The target is a DUF2267 domain-containing protein from Streptomyces.

Target sequence: MRLDEFLTLVRDRGEYHSEDEAEQVSRAVLWVVASRVGPEEATALASDLPAPLAEALRLERGRPESFGRDEFLQRVAQQTGARPRTAEWDAGAVLSTLTEAVPGERVDRLLTHLPTDCADLFGRTAGR

Starting binder, a nanobody numbered sequentially along its chain: EVQLVESGGGLVQAGGSLRLSCVASGIDISNAIMAWYRQPPGNERDWVATINFRGTNYADSVKGRFTVSRDNAKNTLYLQMNSLEPEDTATYYCWDPIRFIWGQGTLVTVSS

Co-folded model of the target and the binder:
């Protein structure tokens, strides 16, 4: 998926005012994903994404951290300067777009490294 | 080339104030998500504050004492630090999450 296509979807889903806002939110959410899944999975995901989004995933941050869904959303809120409810909306807009941008096997691998209750952020319901 | 250059660090007594600056070049920060991090001696980098197109967010340890702002004409991010405590002693870094660029840092030492 090209960057402009990705950002158009994120802008529409997040109801942002510009593609610049959508890009900033996308990068912030991906940065938090990288901190949770660790450098190996973040590098693999980066290979499936356009350069500006891939750069978010390649940031050096030390050891991967183990945290749940609430902490995931709190970190998204911290990165975006948002309240937790807004962070859930932002994460949903980005992660549901990610499922369309990368191979399904990539999404499945990410979900094995995330808390089980994070599937709804990807636009996934019970099943697949 | 994008660069972030921090300045304004130094030695200050507890209860004092400092204003840190982060001058950006090669990127327009007027609507950017920008952040401040700090690394206390012998510890990992900790998040301090973020500013974006919707507002600001602060770590609990600095709320009410620190304020992030920017001057778009100077392409500069600021961190106003008031009521400084010895525990605020750290190297402070400006961070650009879009470009994944850290500044080189500026040392703040708060003496008791």
């Amino acid at each position: 998926m090209r960057l402009d296509e990705f950002l158009t979807l994120v802008r529409d889903r997040g109801e942002y005012h510009s593609e610049d806002e959508a890009e900033q939110v996308s990068r912030a959410v991906l940065w938090v994903v990288a901190s949770r899944v660790g450098p190996e999975e973040a590098t693999a995901l980066a290979s499936d994404l356009p350069a500006p989004l891939a750069e978010a995933l390649r940031l050096e941050r030390g050891r991967p951290e183990s945290f749940g869904r609430d902490e995931f959303l709190q970190r998204v809120a911290q990165q975006t300067g948002a309240r937790p409810r807004t962070a859930e909306w932002d994460a949903g807009a980005v992660l549901s777009t990610l499922t369309e941008a990368v191979p399904g096997e990539r999404v499945d691998r990410l979900l094995t490294h995330l808390p089980t209750d994070c599937a709804d952020l990807f636009g996934r319901t019970a099943g697949r | 080339e994008v660069q972030l250059v921090e300045s304004g660090g130094g030695l200050v007594q507890a209860g004092g104030s400092l204003r840190l600056s982060c001058v950006a070049s090669g990127i327009d920060i007027s609507n950017a998500i920008m952040a401040w991090y700090r690394q206390p001696p012998g510890n990992e980098r900790d998040w301090v504050a973020t500013i974006n197109f919707r507002g600001t967010n602060y770590a609990d340890s600095v709320k009410g004492r620190f304020t992030v702002s920017r001057d778009n004409a100077k392409n500069t991010l600021y961190l106003q630090m008031n009521s400084l405590e010895p525990e605020d002693t750290a190297t402070y870094y400006c961070w650009d999450p879009i470009r994944f660029i850290w500044g080189q840092g500026t040392l703040v030492t708060v003496s008791s």

Nothing here was measured: every structure and outcome is a computed prediction.

## Trial 1

Q: In which direction do the binder changes D28T and I33R shift predicted affinity?

A: Sharply downward, with no reliable pose for the variant. In the parent sequence, the best design so far, CDR1 residue I33 packs against target Q24 and hydrogen-bonds to it through the backbone, while D28 makes no lasting contact. A long, charged arginine may fit poorly at 33, though the two changes cannot be separated.

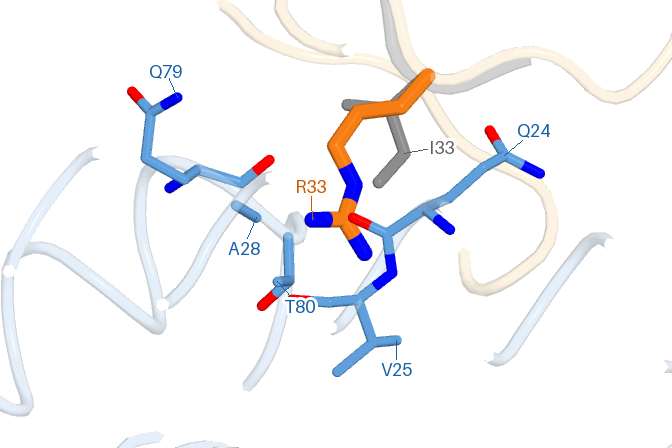
I33R laid onto the parent's pose near target Q24, V25 and T80, with the old side chain gray, the new one orange and target residues blue. Here and below, any dashes link polar atoms that lie close in one sampled model; a bond that most other predictions lack is treated as absent in the text.

## Trial 2

Q: Compared with the parent sequence, does the version with R54H and F100L bind better?

A: No, predicted binding declines, and the model cannot place the binder with confidence. In the parent, R54 in CDR2 forms a salt bridge with target D90, and F100 in CDR3 rests on target A56 and L59. Histidine is shorter and mostly uncharged, and leucine offers less surface than phenylalanine, so either could contribute.

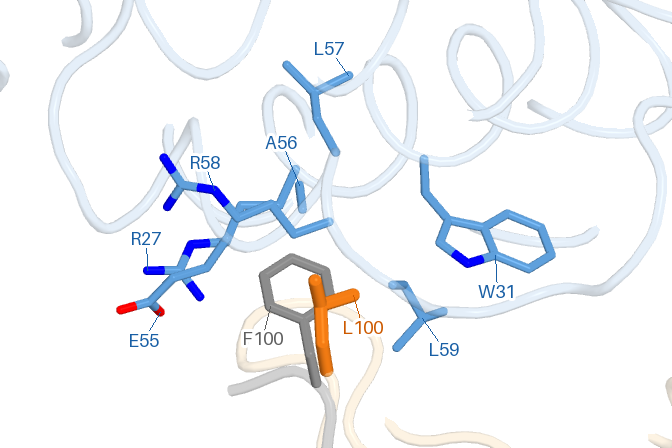
F100L laid onto the parent's pose near target W31, A56 and L59.

## Trial 3

Q: Could T50L and W95Y cost the binder some of its grip?

A: Yes, the modelled grip loosens, leaving the pose uncertain. The parent's T50 in CDR2 hydrogen-bonds to the backbone of target Q78, which a leucine side chain cannot do. W95 in CDR3 only grazes target Q79, but its replacement may matter too.

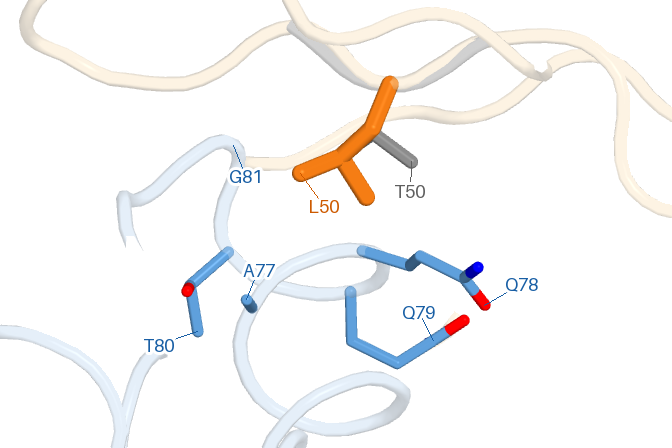
T50L laid onto the parent's pose near target Q78, Q79 and T80.

## Trial 4

Q: Should the variant with N52K and F100L be considered a downgrade?

A: No, it is predicted to be a lateral move, and the parent stays. The binder, however, docks differently. In CDR2, N52 packed on target T80 and hydrogen-bonded to its backbone; K52 instead lies against target W31 and forms a salt bridge with target E60. Binder residue 100 moves from target A56 and L59 to R27. This tie says little about how either change suits the original pose.

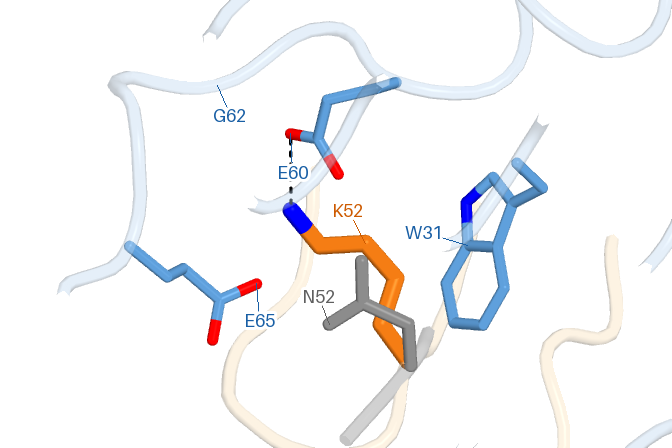
N52K, with the parent laid onto the new pose, near target W31 and E60.

## Trial 5

Q: Which way does T56R move affinity for the target?

A: Upward, by the prediction, so this becomes the parent sequence. The contacts at this CDR2 position do not explain it: T56 only brushed target G81, and R56 has no stable partner. Elsewhere, binder N57 gains a hydrogen bond to the backbone of target G81, and the backbone of binder P97 gains one to target Q79. Binder T50 loses its bond to target Q78, and binder N52 stops packing on target T80.

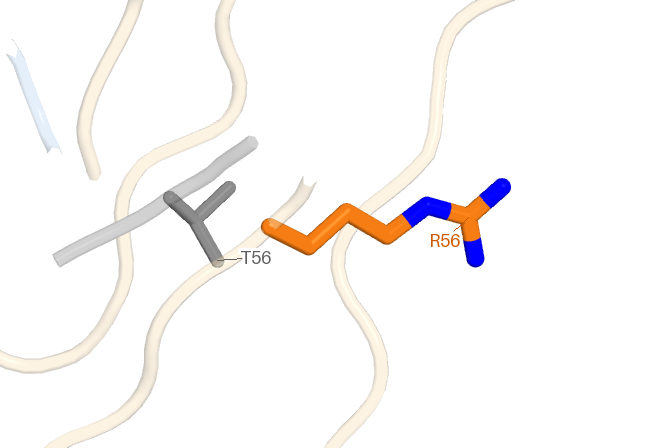
T56R, with no target residue close enough to draw.

## Trial 6

Q: Do N52Y and N57Q improve binding over the parent sequence?

A: No, computed binding falls steeply, and no dependable pose emerges. Both CDR2 asparagines hydrogen-bond to the target's backbone in the parent, N52 at T80 and G81, and N57 at G81. Such bonds depend on reach, so a bulky tyrosine or a longer glutamine could plausibly spoil the fit.

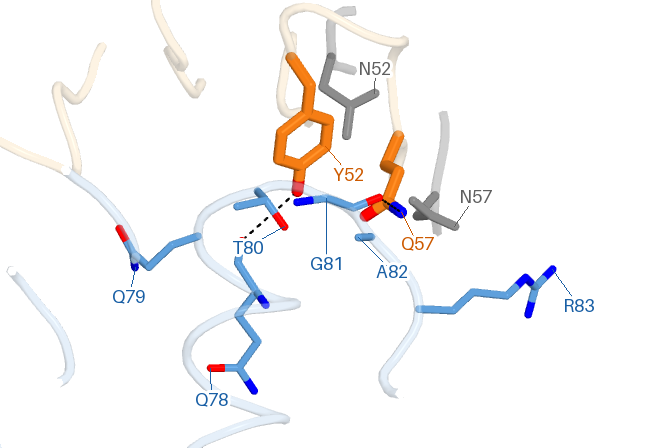
N52Y and N57Q near target T80, G81 and A82.

## Trial 7

Q: Might I33F and P97V weaken the binder's hold?

A: Yes, the predicted hold is far weaker, with no trustworthy pose. The parent's I33 sits against target Q24 and T80, where an aromatic ring may be too large. In CDR3, the backbone of P97 bonds to target Q79, and removing proline's constraint could reshape that loop. This trial cannot divide the blame.

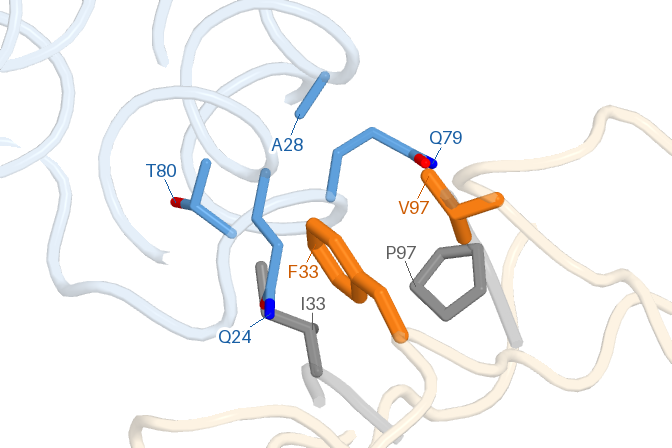
I33F and P97V near target Q24, A28, Q79 and T80.

## Trial 8

Q: Is I98V a step down from the parent sequence?

A: No, it is a predicted upgrade and is carried forward. Valine is one carbon smaller, and this CDR3 residue gives up target A28 while still packing on target Q24 and R27 and keeping its backbone hydrogen bond to R27.

Binder W47, in the framework, now packs on target Q78, binder T50 regains its bond there, and binder F100 picks up target A56. The hydrogen bonds from binder N57 and P97 are lost. The smaller side chain may let the whole binder settle more comfortably.

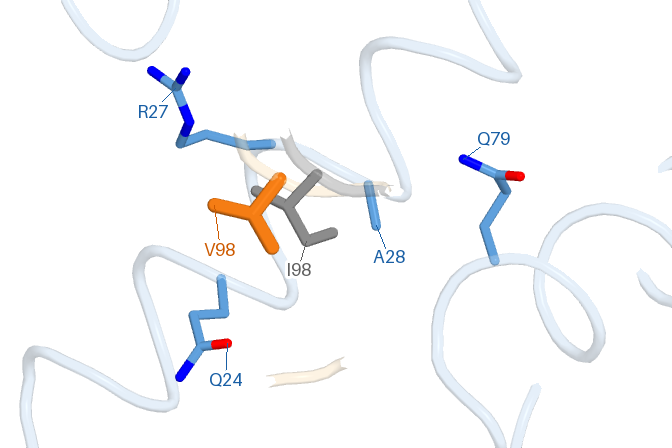
I98V near target Q24, R27 and A28.

## Trial 9

Q: Where do F53G and F100L take affinity?

A: Far downward, according to the model. In CDR2, F53 covered target Y16, E21 and V25, whereas glycine holds on to nothing. Binder F100 spanned target R27, W31, A56 and L59, but leucine reaches only W31 and A56. Lost packing surface is the likely cause, although each ring's share is unknown.

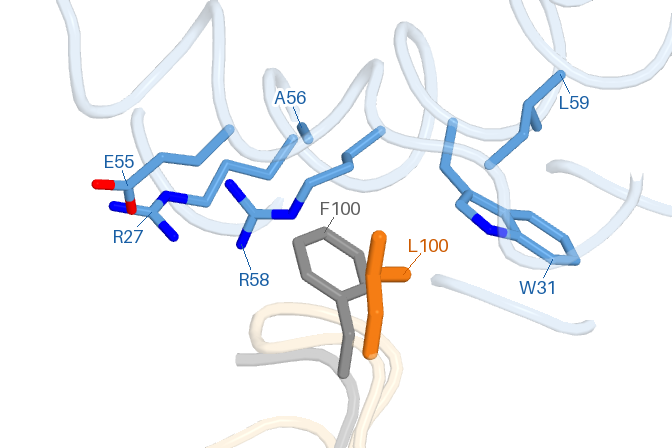
F100L near target R27, W31, A56 and L59.

## Trial 10

Q: Does the version with N31G and I33F bind better than the parent sequence?

A: No, it is expected to bind much worse, and its placement is unclear. Both CDR1 residues hydrogen-bond to target Q24 through their backbones in the parent. Glycine could still make that bond but may loosen the loop, while phenylalanine may crowd target Q24 and T80. I33F has now appeared in two large losses, though never alone.

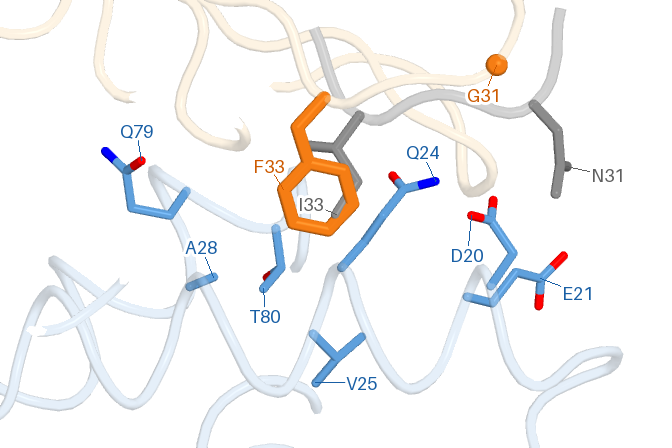
I33F and N31G near target E21, Q24 and T80.

## Trial 11

Q: Could I33W and R54T loosen the grip on the target?

A: Yes, the computed grip loosens greatly, and the model settles on no firm pose. In this parent, R54 merely skims target T86, so it has little contact to lose. Suspicion falls more on the large tryptophan replacing I33 against target Q24 and T80, without proof.

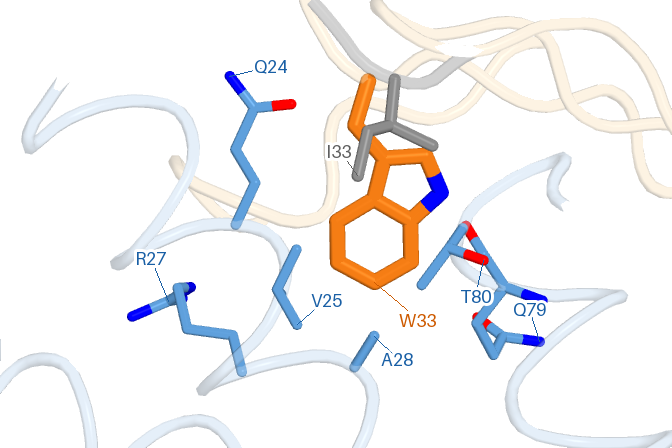
I33W near target Q24, A28 and T80.

## Trial 12

Q: Does combining N52G with R56T count as a downgrade?

A: Yes, a predicted downgrade. Glycine loses the hydrogen bond from binder N52 to the backbone of target T80, while binder residue 56 just grazes target G81 in either form. Binder N31 gains a hydrogen bond to target E21, and binder F53 and R54 gain packing on target Q24 and T80, respectively. These apparently do not compensate, and the missing asparagine is the likelier cause.

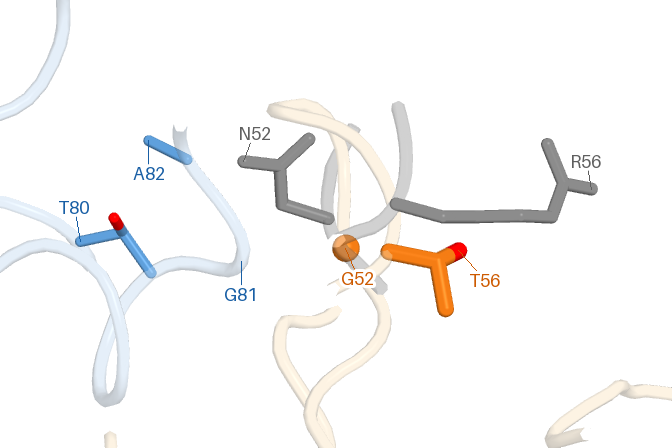
N52G and R56T near target T80, G81 and A82.

## Trial 13

Q: In which direction does I33L shift affinity?

A: Steeply downward in the prediction, with no credible pose. Here position 33 is tested alone. Leucine matches isoleucine in size and is similarly hydrophobic, but branches one carbon farther from the backbone. Shape therefore seems to matter against target Q24 and T80, or in supporting the binder's own loop, which would also fit the losses with arginine, phenylalanine and tryptophan.

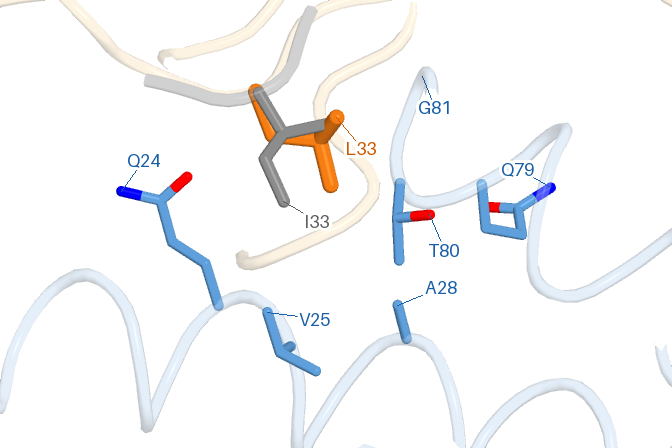
I33L near target Q24, A28 and T80.

## Trial 14

Q: Does P97V on its own improve binding?

A: No, modelled binding declines. Binder P97 packs against target Q79, whereas valine makes only glancing contact with target A28 and Q79. Proline's ring probably supplies both a snug surface and a stiffer CDR3. The loss is milder than when I33F came with it, although the parent has changed since.

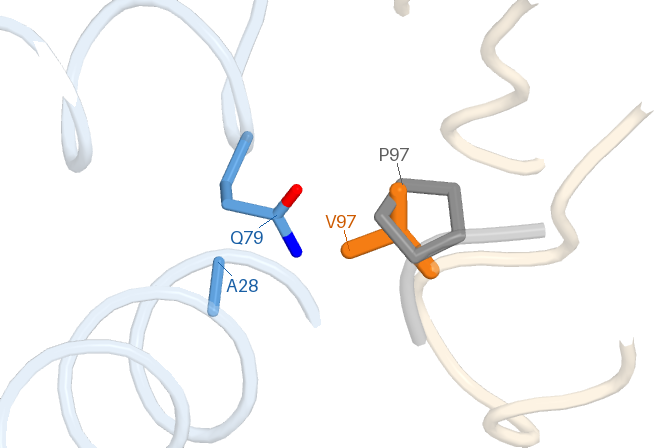
P97V near target A28 and Q79.

## Trial 15

Q: Could I29V and R56T cost the binder some grip?

A: No, the predicted grip tightens, and this variant becomes the parent sequence. Binder residue 29, in CDR1, has no lasting target contact before or after, and binder residue 56 goes from brushing target G81 to no steady contact. The contacts leave the gain unexplained, and neither change can be credited alone. Restoring the original threonine does show that the improved design can do without R56.

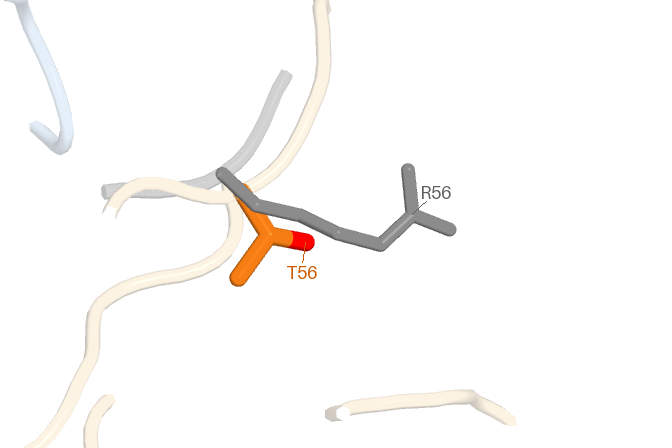
R56T, with no target residue near enough to show.

## Trial 16

Q: Should I33L be considered a downgrade from this new parent?

A: Yes, a large one by the prediction, and again the pose is unresolved. The parent's I33 still packs on target Q24 and T80 and bonds to Q24 through its backbone. The same result in a second background strengthens the inference that isoleucine's particular shape matters.

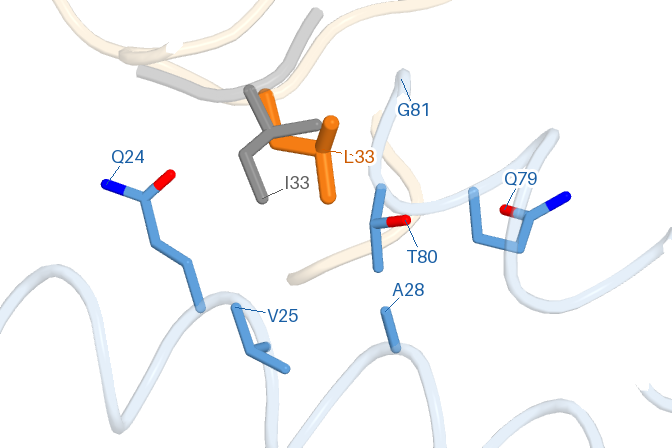
I33L near target Q24, V25 and T80.

## What the predictions favor

The best design comes from trial 15 and differs from the start by I29V and I98V. It is predicted to bind far better, with a confidently modelled interface.

Final sequence: EVQLVESGGGLVQAGGSLRLSCVASGIDVSNAIMAWYRQPPGNERDWVATINFRGTNYADSVKGRFTVSRDNAKNTLYLQMNSLEPEDTATYYCWDPVRFIWGQGTLVTVSS

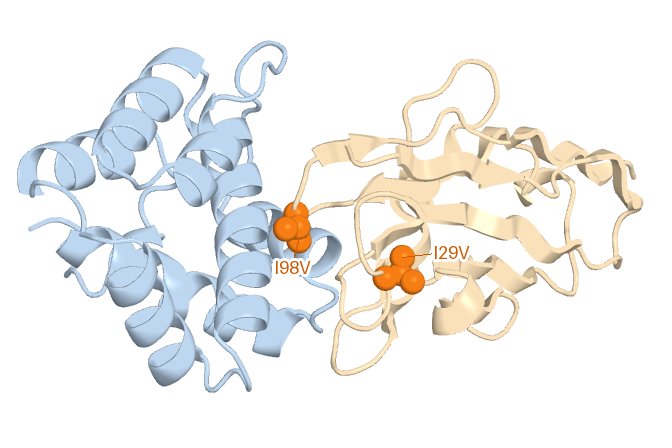
The whole final complex, with the target pale blue, the binder pale orange and side chains that differ from the start as orange spheres.

On the target's helix around Q24 and R27, the predictions favor backbone hydrogen bonds from binder N31, I33 and V98, backed by compact, beta-branched side chains. Isoleucine at 33 has the clearest support, and valine outperforms isoleucine at 98.

Along target Q78 to G81, they favor short polar side chains that reach the backbone: binder T50, N52 and N57. Binder W47 packs on target Q78, and binder P97 on target Q79, to which binder W95 also hydrogen-bonds. Aromatic rings cover the flanking patches, with binder F53 on target Y16, E21 and V25, and binder F100 on target R27, W31, A56 and L59. Apart from P97, these preferences rest on modelled contacts and paired changes, so they are less certain.

The predictions argue against leucine or bulkier residues at binder position 33, valine at 97, trimming the rings at 53 and 100, and disturbing the short polar residues of CDR2. The final interface needs no salt bridge, and appears to rely on close-fitting shapes and backbone hydrogen bonds.